The target is the lysozyme inhibitor LprI-like N-terminal domain-containing protein from Glaciimonas.

Target sequence: MKLIKIGLIGWDGMRKSLLGLFCLLPLISFAATEDPCVTQRNTIEMDACAQKQFDQGDARLNQSYQALLKKYAQKSTPDVPNEAITKYLITAQRAWVTFRENDCKAVYSLNEGGTIRNIAYLGCMTQHAEQRTKDFKEFDQ

Starting minibinder: MDFPYEFLLNQLKEAKKKGKDPKKVEELKKEAEEIKKKLDKSSSPSAVMKQYIKVAKEIEKLQ

The two are predicted to dock like this:
Amino acid sequence: MKLIKIGLIGWDGMRKSLLGLFCLLPLISFAATEDPCVTQRNTIEMDACAQKQFDQGDARLNQSYQALLKKYAQKSTPDVPNEAITKYLITAQRAWVTFRENDCKAVYSLNEGGTIRNIAYLGCMTQHAEQRTKDFKEFDQ
Amino acid sequence: MDFPYEFLLNQLKEAKKKGKDPKKVEELKKEAEEIKKKLDKSSSPSAVMKQYIKVAKEIEKLQ
Repeated sequence: MKLIKIGLIGWDGMRKSLLGLFCLLPLISFAATEDPCVTQRNTIEMDACAQKQFDQGDARLNQSYQALLKKYAQKSTPDVPNEAITKYLITAQRAWVTFRENDCKAVYSLNEGGTIRNIAYLGCMTQHAEQRTKDFKEFDQ
Repeated sequence: MDFPYEFLLNQLKEAKKKGKDPKKVEELKKEAEEIKKKLDKSSSPSAVMKQYIKVAKEIEKLQ
């Protein structure tokens, strides 16, 4: 009977191809690019590098936040309730500042050894700023 | 536990042994004490981080 062999061959070929593709997906997970601040000359220069990255990320966050508030600064219309939008954006951002600070203070407390402690804290602060900037840019997409 | 202050104190001890600028060592010790006060009051590392980095670099120059 030719049907059994044809069915097995067809299914085996398709399964092998799919399994091969599926097994490669875990290897595609993005390895974080190395933090350029960990290759600095000493811990003081590593901290300075991390502080600079945080200042830049926080500046981008503030720019995106202010742009969003400016966009909704006009009077409310029946279709666009600008006053409610800005009220809750401001309230949410105040709560978010407190959240980020405490989340990163937990990171600061977790890290033993003084030199890694500052970098870990500043990296946490920067990562939160970058994610919040992304949230603002996507707010009304 | 106040890591930025304890680290600065250790660096100041080493700078004092070098003897290059005793007046600057005393000025930087006062600045380190100010960092401790600010950190104790705010409990926020970000509130003192720039001052800490600046003071640490100044002490390094004296070593």

Every structure and binding outcome here is computed by a structure prediction model, not measured.

The first step is Y52H, in helix 3 of the binder, where Tyr52 only grazes the target's Asp47 and Asn118. Predicted affinity falls, and the starting design remains the current lead. The variant cannot be placed on the target with confidence. Such faint contacts hardly explain the loss, so the tyrosine may matter to the binder's own fold.

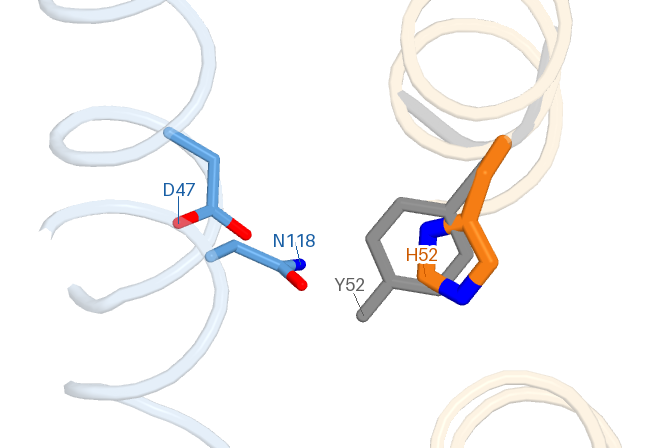
Y52H, overlaid on the earlier pose, with the old side chain gray, the new one orange and target Asp47 and Asn118 blue. Only one of the repeated predictions is pictured each time, with dashes for its possible hydrogen bonds; only those that persist from model to model count as bonds in the text.

Next come F7V and Q11R in helix 1. The binder's Phe7 rests against target Ile44, which its Gln11 just brushes. The pair sends predicted affinity down sharply and leaves no reliable binding mode. Valine may be too short to cover Ile44, though the new arginine could also be responsible.

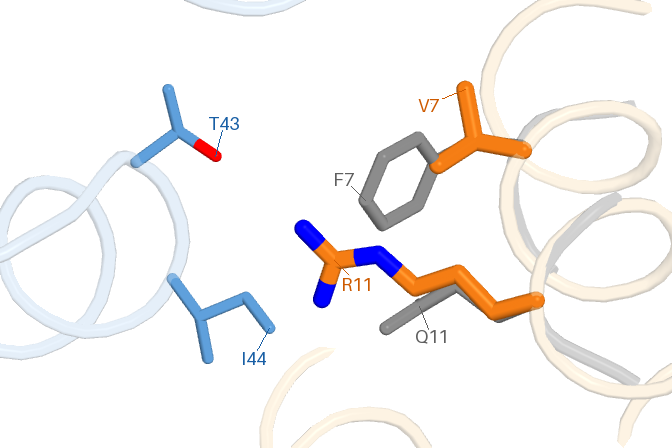
F7V and Q11R, superposed on the earlier pose beside target Thr43 and Ile44.

L39W enlarges a helix 2 leucine that has no lasting contact with the target. Predicted affinity falls a long way. With no trustworthy complex to inspect, the cause is unclear; perhaps the starting design, as it sits, cannot accommodate the indole ring.

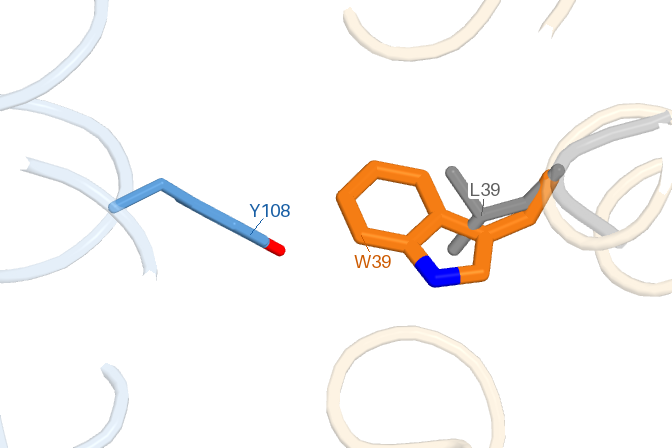
L39W, laid onto the earlier pose near target Tyr108.

Y52R puts a positive charge in place of the binder tyrosine that skims target Asp47 and Asn118. The result is a steep fall in predicted affinity and an uncertain placement. Arginine might have paired with Asp47, but it fares even worse than histidine, which suggests that the large aromatic ring supports the binder's internal packing.

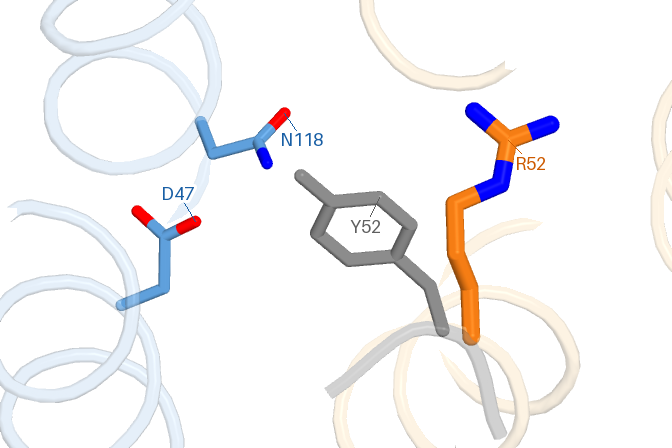
Y52R in the earlier pose, with target Asp47 and Asn118.

M1W and M49G are tried together. The binder's N-terminal Met1 makes no regular contact, whereas its Met49, in helix 3, lies against target Gln51, Asn118 and Leu122. Predicted affinity falls heavily, and no dependable pose emerges. Glycine is the likelier culprit, since it removes that packing and tends to loosen a helix, but the two mutations are not separated.

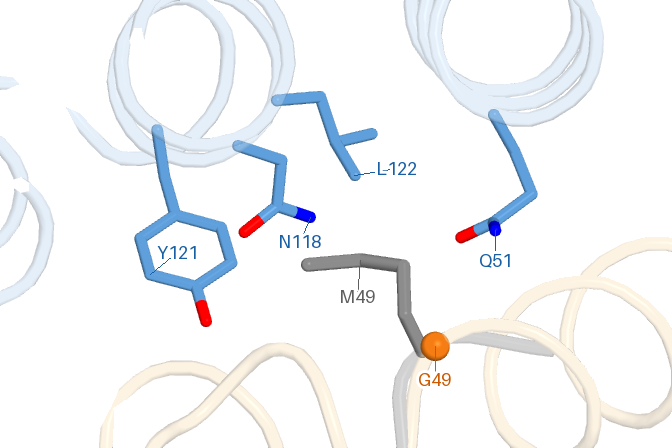
M49G, overlaid on the earlier pose among target Gln51, Asn118, Tyr121 and Leu122.

M1Y changes the same free terminus, while I53R replaces a helix 3 isoleucine seated on target Asp47, Ala48 and Gln51. There is a large fall in predicted affinity, with no convincing docking. A long, charged side chain probably fits poorly over the small Ala48, although the tyrosine may contribute.

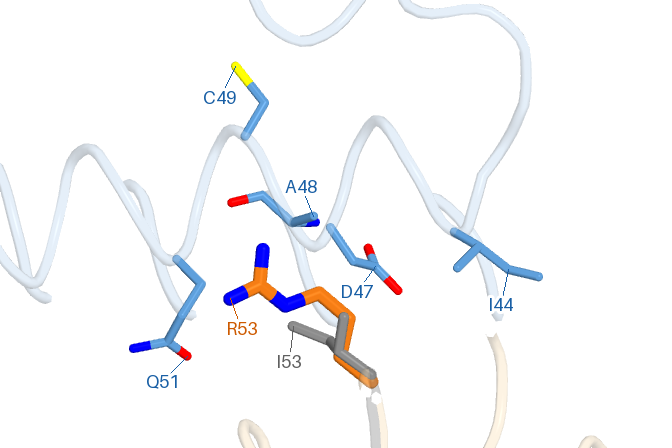
I53R, set in the earlier pose with target Ile44, Asp47, Ala48, Cys49 and Gln51.

The next step combines S43T and M49F. Ser43, in a binder loop, has a backbone hydrogen bond with target Lys105, and binder Met49 occupies the patch formed by target Gln51, Asn118 and Leu122. Predicted affinity falls. The new contacts are too uncertain to read, but a rigid ring may follow that surface less well than methionine, or the branched threonine may strain the loop.

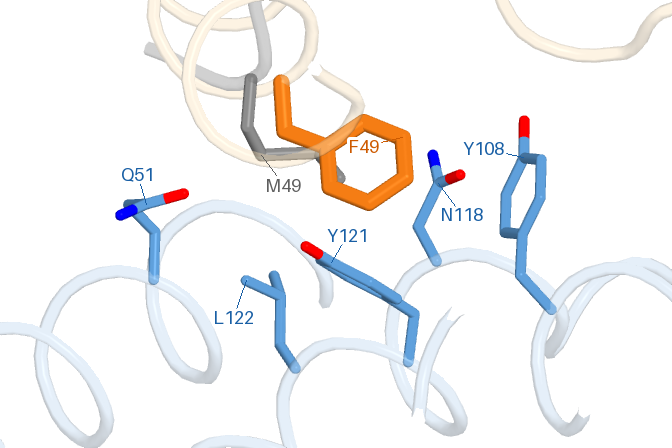
M49F with target Gln51, Tyr108, Asn118, Tyr121 and Leu122.

P45K and K57I alter opposite ends of helix 3. Binder Pro45 nestles against target Lys105, Tyr108 and Tyr121, while binder Lys57 leans on target Ile44 and forms a salt bridge with Glu45. Predicted affinity falls markedly, and the binder finds no definite position. Either mutation could be at fault: one brings a positive charge toward Lys105, and the other gives up a charge pair.

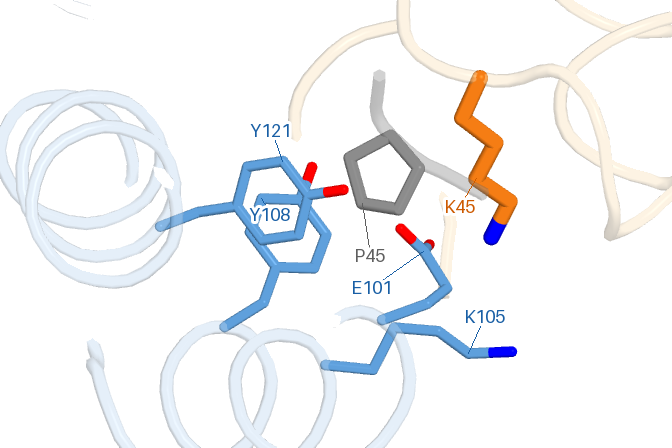
P45K, superposed on the earlier pose with target Glu101, Lys105, Tyr108 and Tyr121.

P4N and E60Q follow. Pro4, in binder helix 1, scarcely reaches target Tyr108. Glu60, in helix 3, hydrogen-bonds to target Asn42 but lies near the similarly charged Glu45. Predicted affinity rises, and this double mutant becomes the current lead.

The new Asn4 hydrogen-bonds to target Tyr108 and Asn118, and the new Gln60 settles against target Ile44. Binder Phe3 now meets target Arg117, while the binder's Met49 and Lys57 lose touch with target Gln51 and Ile44, respectively. Both the added hydrogen bonds and the relief of repulsion are plausible reasons.

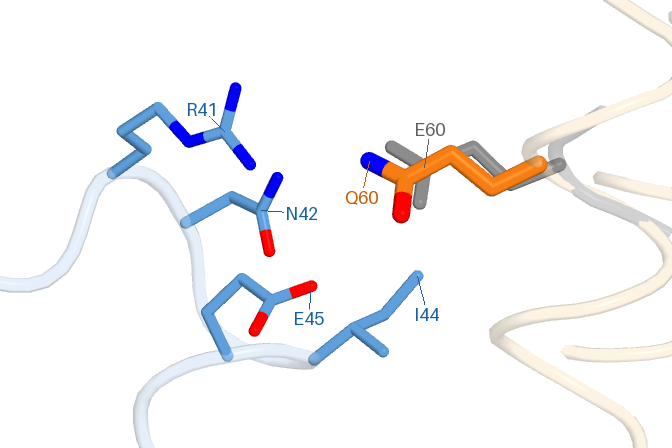
E60Q with target Arg41, Asn42, Ile44 and Glu45.

On this background, S44N replaces a loop serine that hydrogen-bonds to target Glu101, and I53V shortens the side chain over target Asp47, Ala48 and Gln51. Predicted affinity falls below that of the current lead. Binder Asn44 has no stable partner, and Val53 no longer reaches Gln51.

Elsewhere, binder Ser46 loses a hydrogen bond to target Tyr121, and some packing on target Tyr108 and Arg117 goes too. These losses seem to outweigh new hydrogen bonds from binder Gln60 to target Asn42 and Glu45.

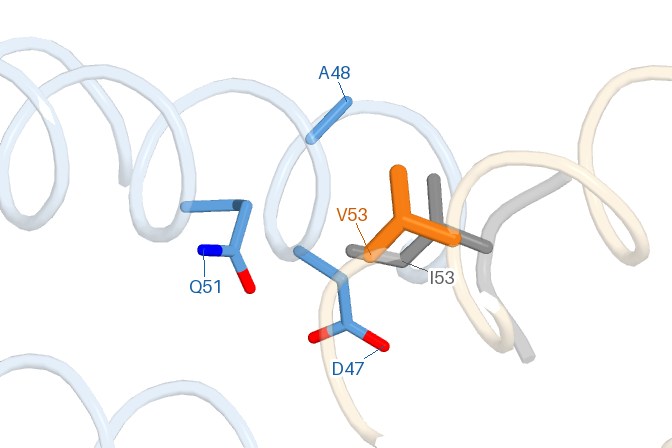
I53V against target Asp47, Ala48 and Gln51.

F3G removes a ring near the start of helix 1 that lies across target Gly113, Gly114, Thr115 and Arg117. This brings a rise in predicted affinity, and the mutation joins the current lead. Gly3 makes a backbone hydrogen bond with Arg117, binder Asp2 bonds to target Tyr108, and binder Lys57 regains target Ile44. Losing the bulk, or gaining flexibility, may let the main chain sit more favorably against the target.

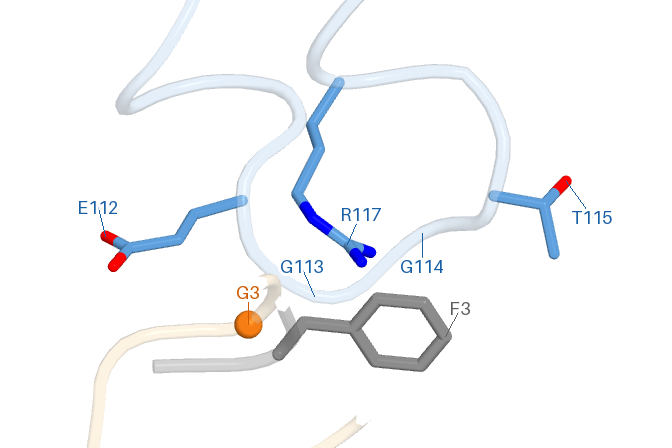
F3G beside target Glu112, Gly113, Gly114, Thr115 and Arg117.

N4F is paired with K50P. Binder Asn4 by now hydrogen-bonds to target Tyr108, Arg117 and Asn118. Lys50, in helix 3, runs along target Gln51 and forms a salt bridge with Asp55. Predicted affinity falls sharply. Phe4 still touches Tyr108 and Asn118, and Pro50 touches Gln51, but those hydrogen bonds and the salt bridge are gone, and proline may distort the helix. New packing of binder Met1 on target Lys105 and Tyr108 apparently cannot compensate.

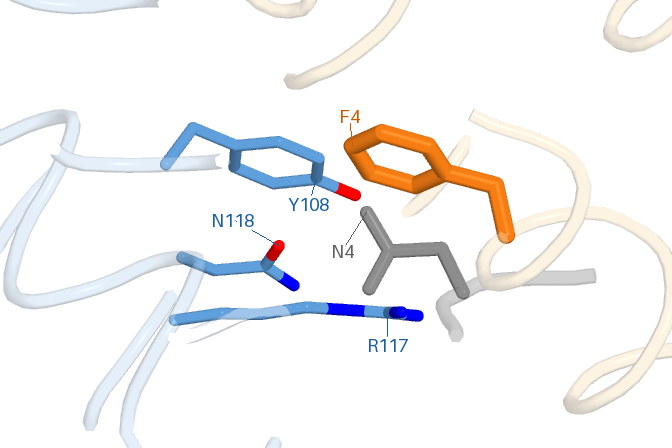
N4F with target Tyr108, Arg117 and Asn118.

Another step joins S44N with Y52G. In the current lead, Ser44 hydrogen-bonds to target Glu101 and Tyr121, and Tyr52 lightly touches target Asp47, Arg117 and Asn118. A large fall in predicted affinity follows, with no credible pose. This fits a need for a small hydroxyl at binder position 44 and a supporting ring at 52, though their shares are unknown.

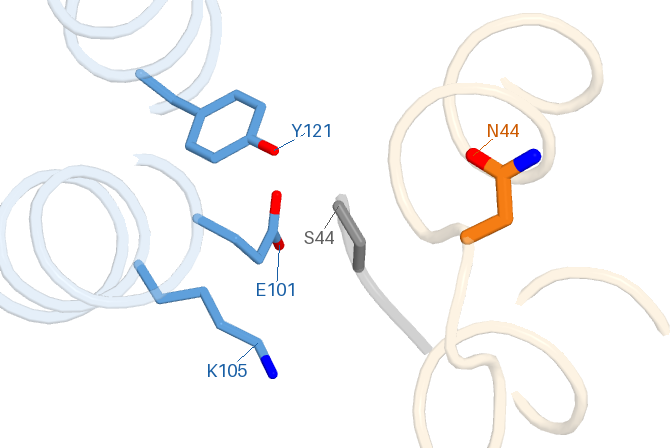
S44N, laid onto the earlier pose near target Glu101, Lys105 and Tyr121.

M49Y and I53V change neighboring turns of helix 3, where Met49 contacts target Gln51, Asn118 and Leu122, and Ile53 covers target Asp47, Ala48 and Gln51. Predicted affinity falls far below the current lead's.

Val53 keeps the same partners, and Tyr49 even adds packing on target Tyr121 and a hydrogen bond to Asn118. The binder's N-terminus also gains bonds to target Glu112, but its Pro45 comes away from target Lys105 and Tyr108. Since both variants with a ring at position 49 lose ground, bulk there may lever the helix out of place.

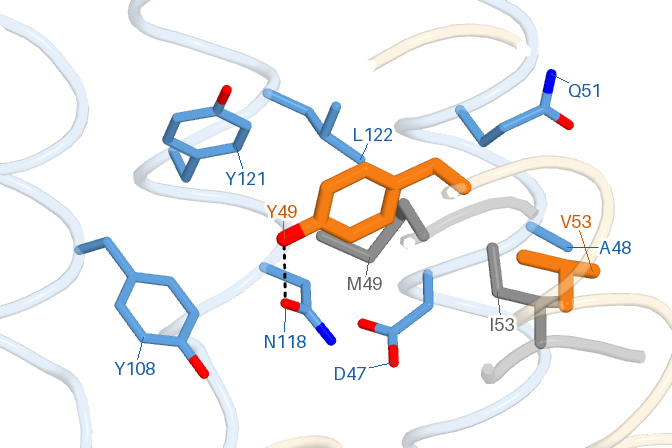
M49Y and I53V with target Asp47, Ala48, Gln51, Tyr108, Asn118, Tyr121 and Leu122.

L39W and I53V are then combined. Binder Leu39 has no persistent partner on the target, and Ile53 sits on target Asp47, Ala48 and Gln51. Predicted affinity rises, so both mutations are carried forward.

Trp39 lies against target Lys105, Tyr108 and Tyr121 and has a backbone hydrogen bond with Lys105, while Val53 retains the isoleucine's contacts. Binder Pro45 trades the two tyrosines for target Glu101, binder Ser46 gains target Phe54, and Tyr108 picks up binder Met49 while losing its bond to Asp2. Covering this aromatic patch is an attractive explanation, but the step does not isolate it. L39W alone was very costly in the starting design, so any benefit probably depends on Val53 or on the mutations adopted in between.

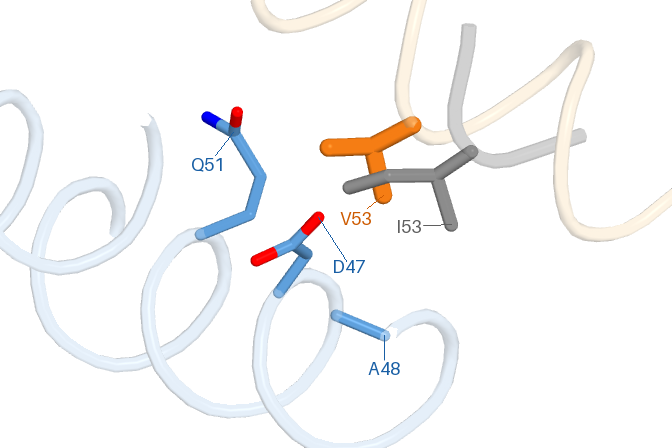
I53V facing target Asp47, Ala48 and Gln51.

G3F restores phenylalanine where binder Gly3 has its backbone hydrogen bond with target Arg117. Predicted affinity is essentially unchanged, and the current lead keeps glycine. The ring contacts target Glu112, Gly113 and Arg117, and new backbone bonds link binder Met1 to target Tyr108 and binder Ser46 to target Glu101. These may offset the lost bond, suggesting that glycine's earlier advantage depends on context.

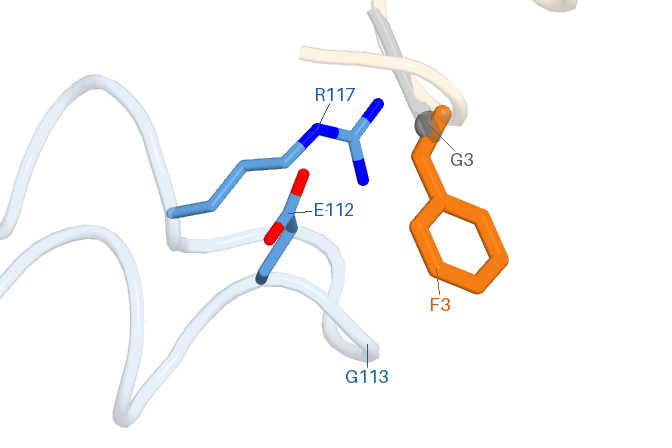
G3F beside target Glu112, Gly113 and Arg117.

The best design overall carries F3G, P4N, L39W, I53V and E60Q. Its predicted affinity is far above the starting design's, and its interface is modelled with confidence.

Final sequence: MDGNYEFLLNQLKEAKKKGKDPKKVEELKKEAEEIKKKWDKSSSPSAVMKQYVKVAKEIQKLQ

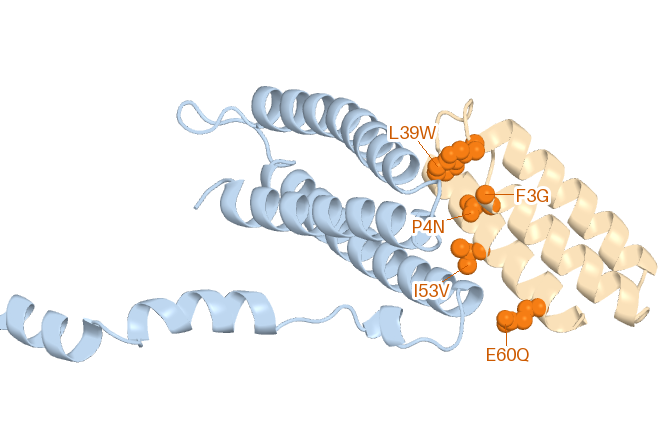
The final complex, with the target pale blue, the binder pale orange and side chains that differ from the start as orange spheres.

The predictions favor a binder whose helix 3 carries most of the interface on modestly sized side chains. Flexible Met49 fits among target Tyr108, Asn118, Tyr121 and Leu122, and valine or isoleucine at 53 covers target Asp47, Ala48 and Gln51. The binder's small Pro45 and Ser46 seat the start of the helix near target Glu101, Lys105 and Tyr121. Its Lys50 and Lys57 pair with target Asp55 and Glu45, while its Phe7, Ala56 and neutral Gln60 surround target Ile44.

Away from that helix, the favored arrangement has an amide at binder position 4, hydrogen-bonding to target Tyr108, Arg117 and Asn118. In the final background, tryptophan at 39 covers target Lys105, Tyr108 and Tyr121, and position 3 accepts glycine or phenylalanine. Binder Ser44 and Tyr52 are best retained.

The predictions argue against glycine or proline in the middle of helix 3, rings at 4 or 49, a smaller residue at 7, positive charge at 45 or 53, an acid near target Glu45, and the loss of either salt bridge. Most of these cautions come from paired mutations, so each remains an inference.